# Minibinder variants against an Acuticoccus phenylacetic acid degradation protein

The target was a phenylacetic acid degradation protein from Acuticoccus, possibly a single domain of it. Its site consisted of an exposed strand edge with neighbouring helices and loops.

Target sequence: MHLPDVQDYLAREFPQVFGSGHIVVEAAHDGVATLVLTPGDPHLRPGGIVSGPALMTLADAAAYAALLSLTAEAKMAVTTNLNISFLRAGAPGAPIRLVATVVKPGRRLSVIVAEAFAGDALLAHCTMTYAMPAADVAVVS

Starting minibinder, 65 residues: DVEIEFDPGPSPLAAVLNELPFSETASPGTTVNPEFDPEDLDATGATVIVTDPDGKERTFKFRKR

Computed backbone of the complex, before any changes:
């Protein structure tokens, strides 16, 4: 799917993530997606730093966008594993750019890696696994 | 060894993340690893392993309410 189709699909199907405008898809092409989070109050934990759940949601959404940029069959893909390491605290009000890359486009399992940045500072590193639709189901679409 | 009840809804991952005691999970050096069984289409359970900066693991098990 091309970027406009990815943006329209995600906005329609996941308003709980994309509806507030805090998370936008900046790029989605050839298995690489860039999402930008502008943190608001729901994205902060006590102490005024970006929460783990906010970064994990951003990573999960970015991996999905990256898969959609390769194939519309990824609409049926589901997250089965997410492993995130937090490396630096994210300051409130600073935009966070997360780049997700599909490193293994598998028939049953796809592997995606993602890194979240504030400017040049690496905030988090993430590896995700998505269960892809079965090969015989994929022929139907 | 504590099980947490959750309502998976349309995004079981988001539901699990909202139920974790997350105030400490974004600290540098922490790792968080939610996992779902890909064959459990109703998302009736999940496991989250949190590894702190000292390498100590805490396991949270989730069960559909």
């Amino acid at each position: 799917m091309h970027l406009p189709d990815v943006q329209d699909y995600l906005a329609r199907e996941f308003p709980q993530v994309f509806g507030s405008g805090h998370i936008v898809v900046e790029a989605a092409h050839d298995g690489v997606a860039t999402l930008v989070l502008t943190p608001g109050d729901p994205h902060l934990r006590p102490g005024g730093i970006v929460s783990g759940p906010a970064l994990m949601t951003l990573a999960d959404a970015a991996a999905y966008a990256a898969l959609l940029s390769l194939t519309a069959e990824a609409k049926m893909a589901v997250t089965t594993n997410l492993n995130i390491s937090f490396l630096r605290a994210g300051a409130p009000g600073a935009p966070i750019r997360l780049v997700a890359t599909v490193v293994k486009p598998g028939r049953r399992l796809s592997v995606i890696v993602a890194e979240a940045f504030a400017g040049d500072a690496l905030l988090a590193h993430c590896t995700m696994t998505y269960a892809m639709p079965a090969a015989d189901v994929a022929v139907v679409s | 060894d504590v099980e947490i009840e959750f309502d998976p809804g349309p995004s079981p991952l988001a539901a699990v993340l909202n139920e974790l005691p997350f105030s400490e999970t974004a600290s540098p050096g922490t790792t968080v690893n939610p996992e779902f069984d890909p064959e459990d289409l109703d998302a009736t359970g999940a496991t989250v392993i949190v590894t702190d900066p000292d390498g100590k693991e805490r396991t949270f098990k989730f069960r559909k309410r």

All structures and binding effects described here were computed, and none was measured.

At the start, the binder's second strand paired with the target's backbone at T80, L82, I84 and F86. The binder's first helix lay against target M56 and D60, and the following loop ran past target R45, S51, P53, L87 and R88. Each variant was made from, and compared with, the working design, meaning the best design up to that point. All edits were to the binder.

## P34->I

Binder P34, in the pairing strand, rested on target M56 and L82 and shared a backbone hydrogen bond with L82. The predicted effect of isoleucine was positive, and this variant became the working design.

I34 kept the bond to L82 and added one from its backbone to target N81, although the proline's packing was lost. Binder L17 and F36 gained contacts with target T57 and T79, respectively, while binder V32 and N33 lost some. Proline lacks a backbone NH and fits poorly in strands, so its removal probably allowed more regular pairing.

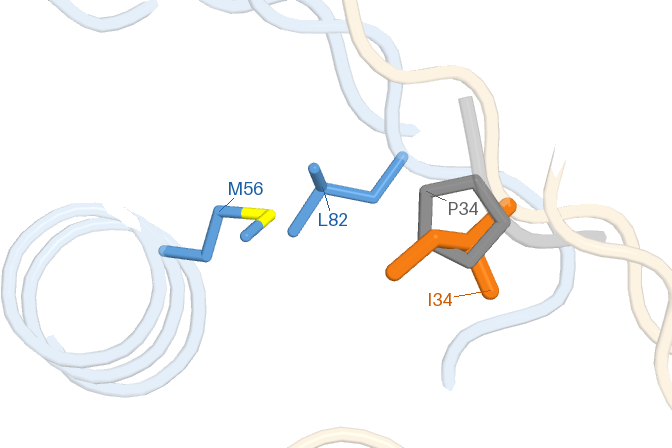
P34->I beside target M56 and L82, with the old side chain in gray, the new one in orange and target residues in blue. In every panel, a dashed line is a polar contact in that particular model; the text counts only contacts that most of the models share.

## T30->S

Binder T30 met target F86 through both packing and a backbone hydrogen bond. Serine was predicted to be tolerated, with no real gain, and the working design kept threonine.

S30 retained only the hydrogen bond, suggesting that the packing offered by threonine's methyl group mattered little.

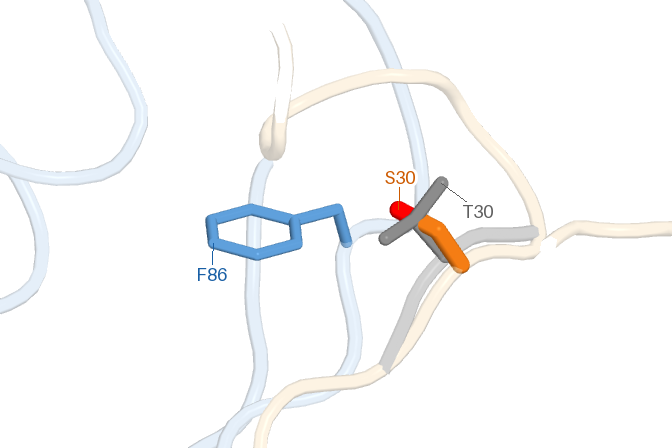
T30->S beside target F86.

## T25->F + S27->E

In the binder's loop, T25 only grazed target G52, P53 and F86, as S27 did target R45 and F86. The pair of edits was level with the working design by the score and was not kept.

F25 settled against target G52, P53, M56 and F86, while E27 remained at the fringe. Binder A26 lost its contact with F86, so the ring may partly have exchanged one contact for another.

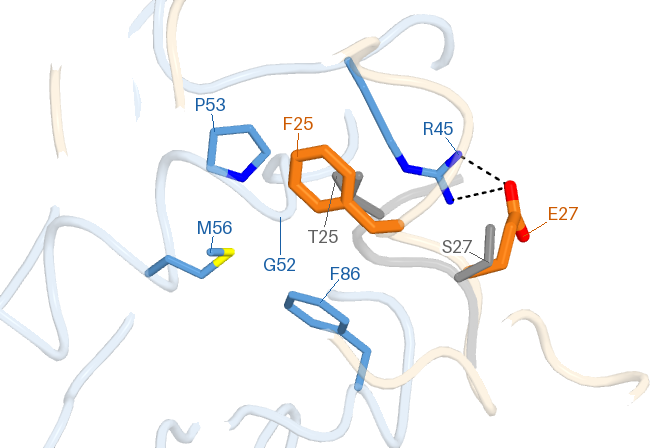
T25->F + S27->E with target R45, G52, P53, M56 and F86.

## A14->Y + E39->D

Neither A14 in the binder's helix nor E39 at the end of its pairing strand had a lasting contact with the target. The predicted effect was neutral, leaving the working design unchanged.

Y14 reached target Q16, V17 and T57 and hydrogen-bonded to the Q16 backbone, while D39 stayed unengaged. The contacts did not explain why the added surface brought no benefit.

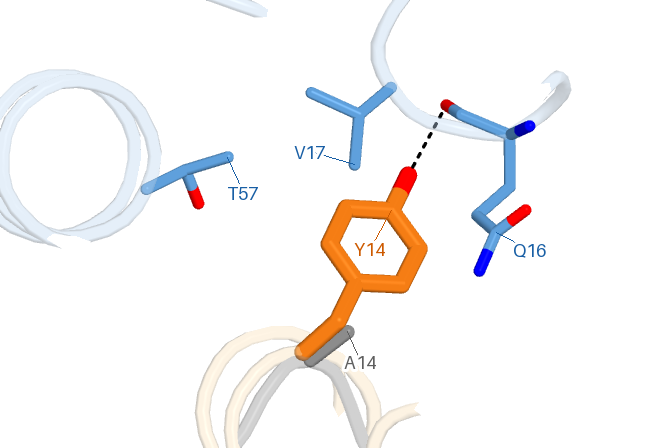
A14->Y with target Q16, V17 and T57.

## T25->F + P28->E

Binder T25 skimmed target G52, P53 and F86, and binder P28 lay on target L87 and R88. This variant was neither superior nor inferior by the score and was set aside.

E28 kept both of proline's partners, suggesting that those contacts did not require a ring. This time F25 merely brushed target F86, so its earlier packing appeared unreliable. Binder L17 also lost touch with target T57.

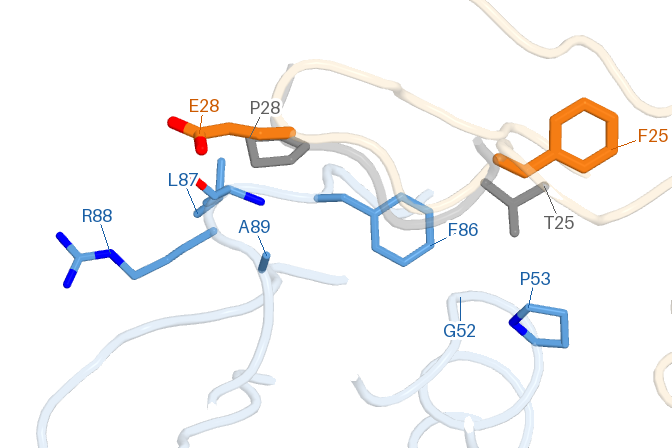
T25->F + P28->E with target G52, P53, F86, L87, R88 and A89.

## F22->K + P38->L

Binder F22 leaned on target P53 from the loop, whereas P38, late in the pairing strand, had no consistent contact in the working design. Together the edits were predicted to be advantageous, and both were carried forward.

K22 hydrogen-bonded to the backbone of target P42 and lay along R45 and S51. L38 covered target V78 and T80, and nearby binder L41 gained target P133. Replacing another strand proline with a larger hydrophobic residue may have seated this end better, although neither edit was tested alone.

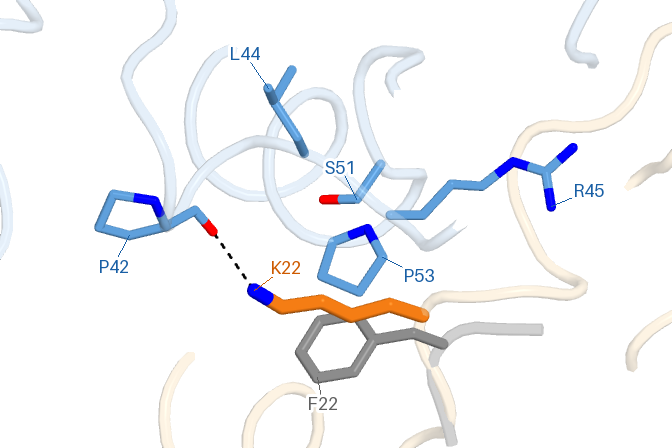
F22->K with target P42, L44, R45, S51 and P53.

## A14->Y + S27->E + T30->L

Binder A14 still lacked a stable partner, S27 now hydrogen-bonded to target R45, and T30 both touched and paired with target F86. The combination was superior by the score and became the working design.

Y14 packed against target V17 and T57, E27 formed a salt bridge with R45, and L30 kept only the backbone bond to F86. Binder P10 also engaged target F14, Y64 and the T79 backbone, while binder L41 left target V78. Charge pairing and a broader contact around the helix plausibly helped. No single edit could be credited, especially as Y14 and E27 had each appeared in a neutral variant.

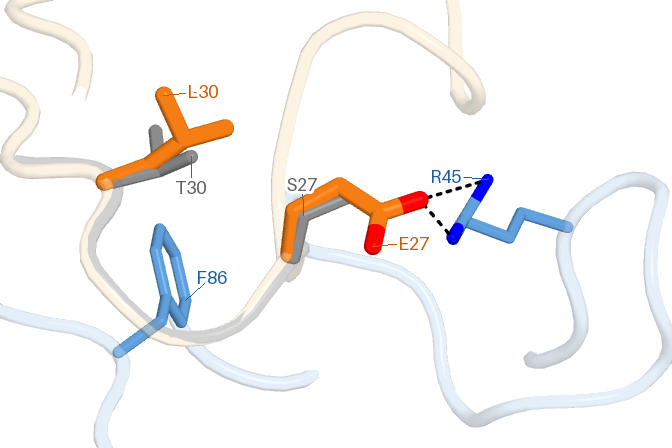
S27->E + T30->L with target R45 and F86.

## L30->I

Binder L30 held target F86 through its backbone. The swap to isoleucine had a neutral predicted effect, and leucine stayed.

I30 preserved the bond and added packing on F86. Together with the serine result, this suggested that the backbone mattered more here than the side chain.

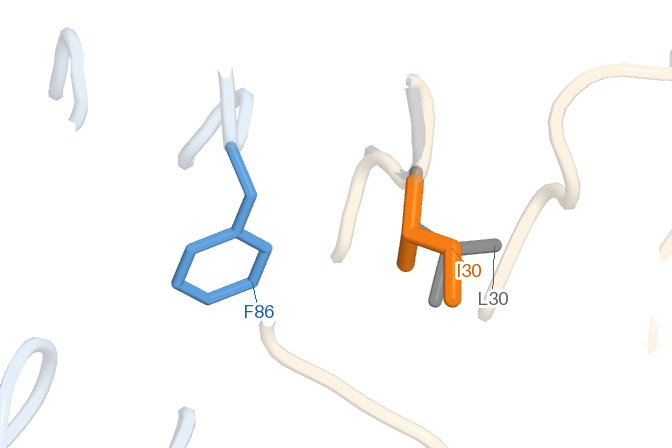
L30->I beside target F86.

## L41->I

Binder L41, in the loop after the pairing strand, nestled against target A131, M132 and P133. Isoleucine was predicted to be damaging and was not adopted.

I41 touched target V78 instead. The hydrogen bonds from binder P10 to target T79 and from binder N33 to target N83 disappeared, though binder S11 gained target F14. The two side chains are similarly hydrophobic, so shape was the likely cause: isoleucine branches closer to the backbone and may have fitted leucine's patch poorly.

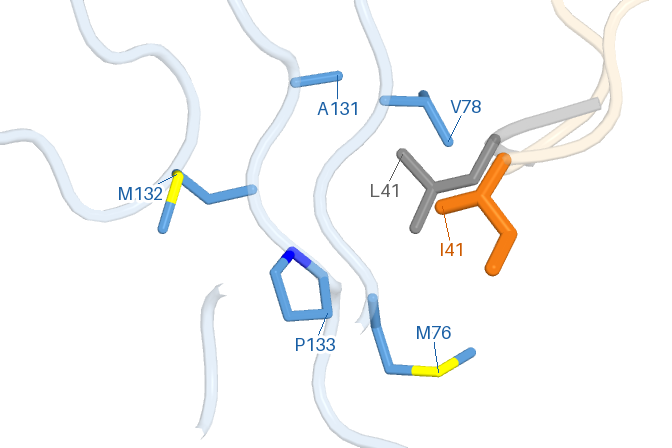
L41->I with target M76, V78, A131, M132 and P133.

## A26->G

Binder A26 sat against target S51 and F86. Removing its methyl group made no appreciable difference by the score, so alanine remained.

G26 made only glancing contact with target G52 and F86, and binder T25 lost its hydrogen bond to the G52 backbone. These small loop contacts apparently contributed little.

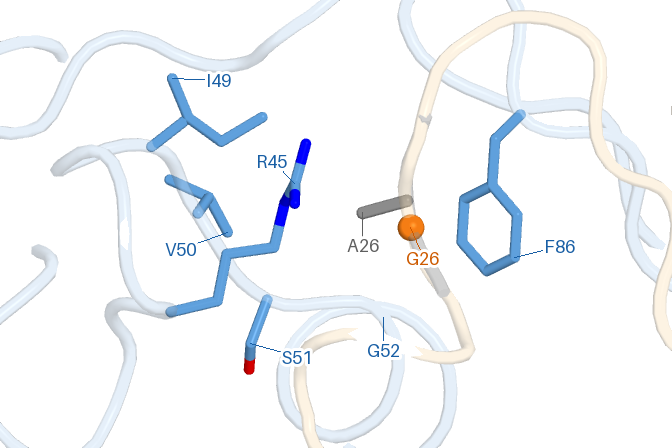
A26->G with target R45, I49, V50, S51, G52 and F86.

## S11->G + T25->Y + P28->L

Binder S11 hydrogen-bonded to target D60, T25 bonded to the backbone of target G52, and P28 rested on target L87 and R88. The predicted effect was negative, and the working design stood.

Both hydrogen bonds vanished, as did binder P10's contacts with target F14, Y64 and T79. Y25 found target P53 and M56, and L28 lay on target R88 and A89. Glycine may have loosened the approach to the helix, but its effect could not be separated from the others.

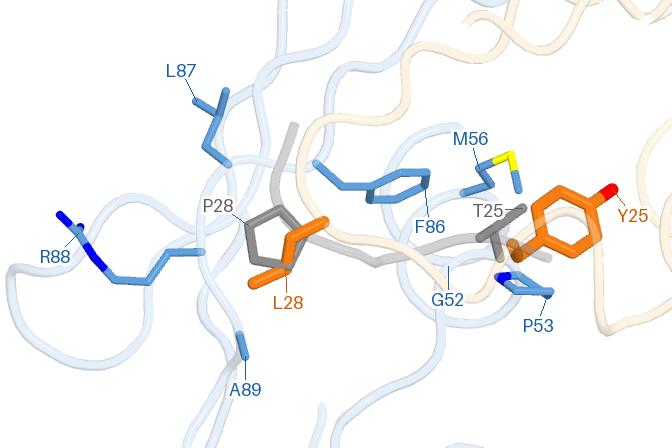
T25->Y + P28->L with target G52, P53, M56, F86, L87, R88 and A89.

## V32->N

Within the pairing strand, binder V32 packed against target M56 and F86 and shared a backbone bond with I84. The asparagine variant was inferior by the score and was dropped.

The binder shifted on the target. N32 paired with F86 instead, binder N33 bonded to target I84 and S85, and binder P10 lost its contacts. A polar amide probably suited the hydrophobic M56 and F86 surface poorly, and asparagine also favors strands less than valine does.

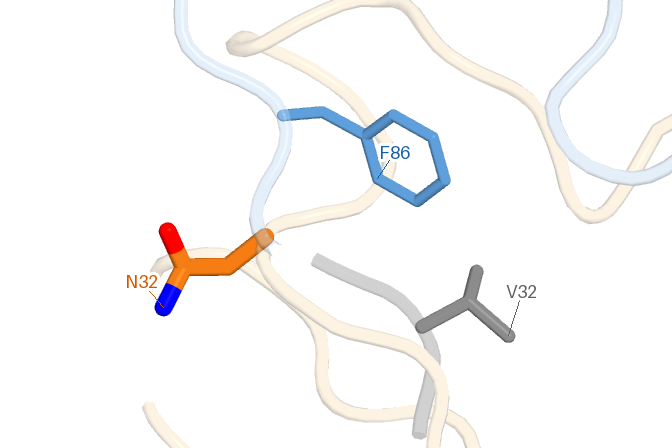
V32->N near target F86, with the old binder superimposed on the new pose.

## Y14->E + T25->K + F36->Q

Binder Y14 covered target V17 and T57, T25 bonded to target G52, and F36 lay over target T79 and T80 while pairing with T80. These edits were predicted to be damaging as a set, and none was kept.

E14 touched only target Q16, and K25 hardly reached R45 or G52. Q36 kept its T80 contacts and hydrogen-bonded to the T79 backbone, but binder P10 disengaged. Trading two aromatic rings for polar groups may have cost useful packing, though each edit's share was unknown.

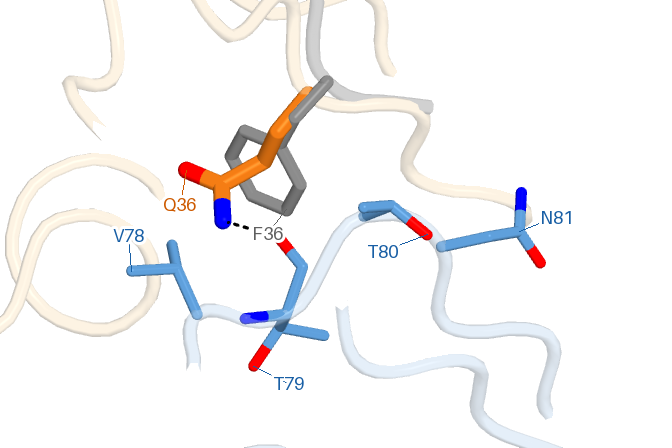
F36->Q with target V78, T79, T80 and N81.

## K22->W

Binder K22 bonded to the backbone of target P42 and ran alongside R45 and S51. Tryptophan was predicted to be tolerated without improving matters, and lysine stayed.

W22 lay on target P53 and M56, resembling the original phenylalanine's contact with P53. The position seemed to allow either a polar or a hydrophobic arrangement, hinting that L38 mattered more in the earlier paired gain.

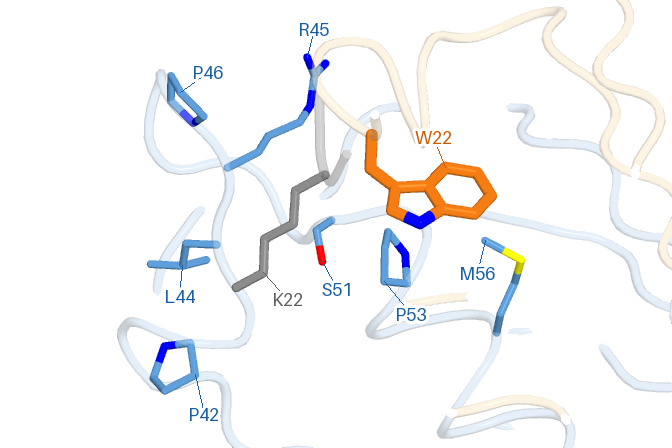
K22->W with target P42, L44, R45, P46, S51, P53 and M56.

## L13->S + Y14->A + A26->L

From the binder's helix, L13 contacted target D60 and L82, and Y14 contacted V17 and T57. Binder A26 touched target S51 and F86. This variant had a negative predicted effect and was discarded.

S13 hydrogen-bonded to D60 but no longer reached L82, A14 kept only T57, and L26 kept only F86. Binder P10 and P12 also lost contacts. Shrinking two adjacent side chains plausibly unseated the helix, although the extra bulk at position 26 could have contributed.

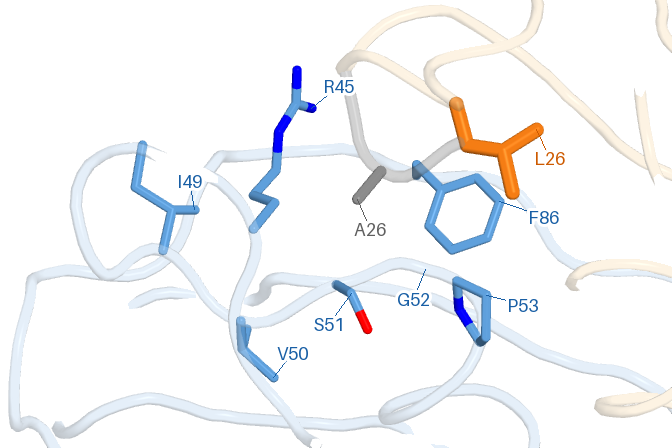
A26->L with target R45, I49, V50, S51, G52, P53 and F86.

## L13->V + T25->Y + P28->V

Binder L13 spanned target D60 and L82, T25 bonded to target G52, and P28 met target L87 and R88. By the score, this variant was far inferior to the working design, which was retained.

The binder could not be placed reliably, so no contacts were available to explain the drop. Valine is shorter than leucine and less suited to helices, making position 13 one possible cause. Y25 had also appeared in another inferior variant, but was never tested alone.

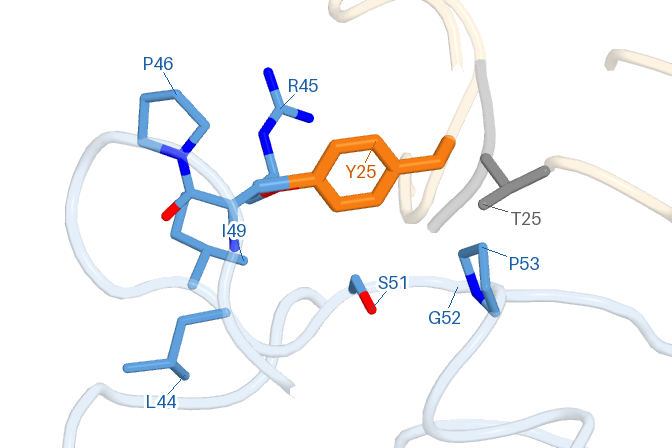
T25->Y with target L44, R45, P46, I49, S51, G52 and P53.

## P34->I + F22->K + P38->L + A14->Y + S27->E + T30->L

The best design overall carried these six edits. It was far superior to the start by the score, and its interface was predicted with confidence.

Final sequence: DVEIEFDPGPSPLYAVLNELPKSETAEPGLTVNIEFDLEDLDATGATVIVTDPDGKERTFKFRKR

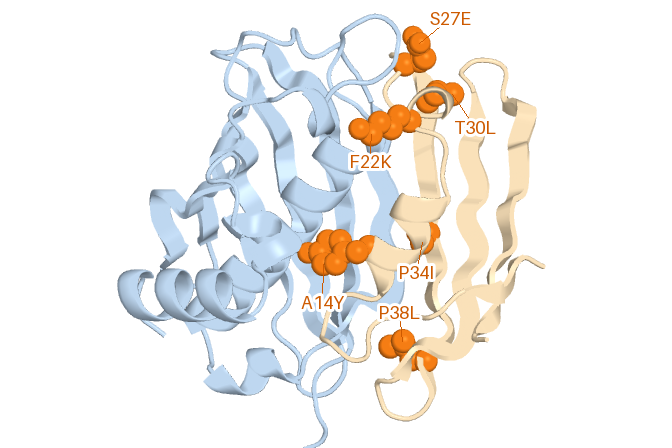
The final complex, with the target in pale blue, the binder in pale orange and side chains that differ from the start as orange spheres.

## What the target wanted from a binder

The predictions favored a binder strand paired along target T80 to F86, with hydrophobic residues in place of proline at position 34 and probably 38. On that strand, nonpolar V32 covered target M56 and F86, and aromatic F36 covered T79 and T80. The binder's polar T31, N33 and E35 supplied hydrogen bonds to the target's N81, N83 and S85 face.

Beyond the strand, the predictions preferred leucine at binder 41, against target A131 to P133. Combined edits gave less direct support for bulky residues at binder 13 and 14, serine at 11 facing target D60, and an acidic residue at 27 facing target R45. Binder positions 22 and 30 accepted varied side chains, and extra packing there brought no predicted gain by itself.

The clearest things to avoid were a polar residue such as asparagine at 32 and isoleucine at 41. Smaller residues at 13 and tyrosine at 25 were also suspect. Every inferior variant that could be placed lost the backbone bond between binder P10 and target T79, so the predictions also favored keeping that segment seated.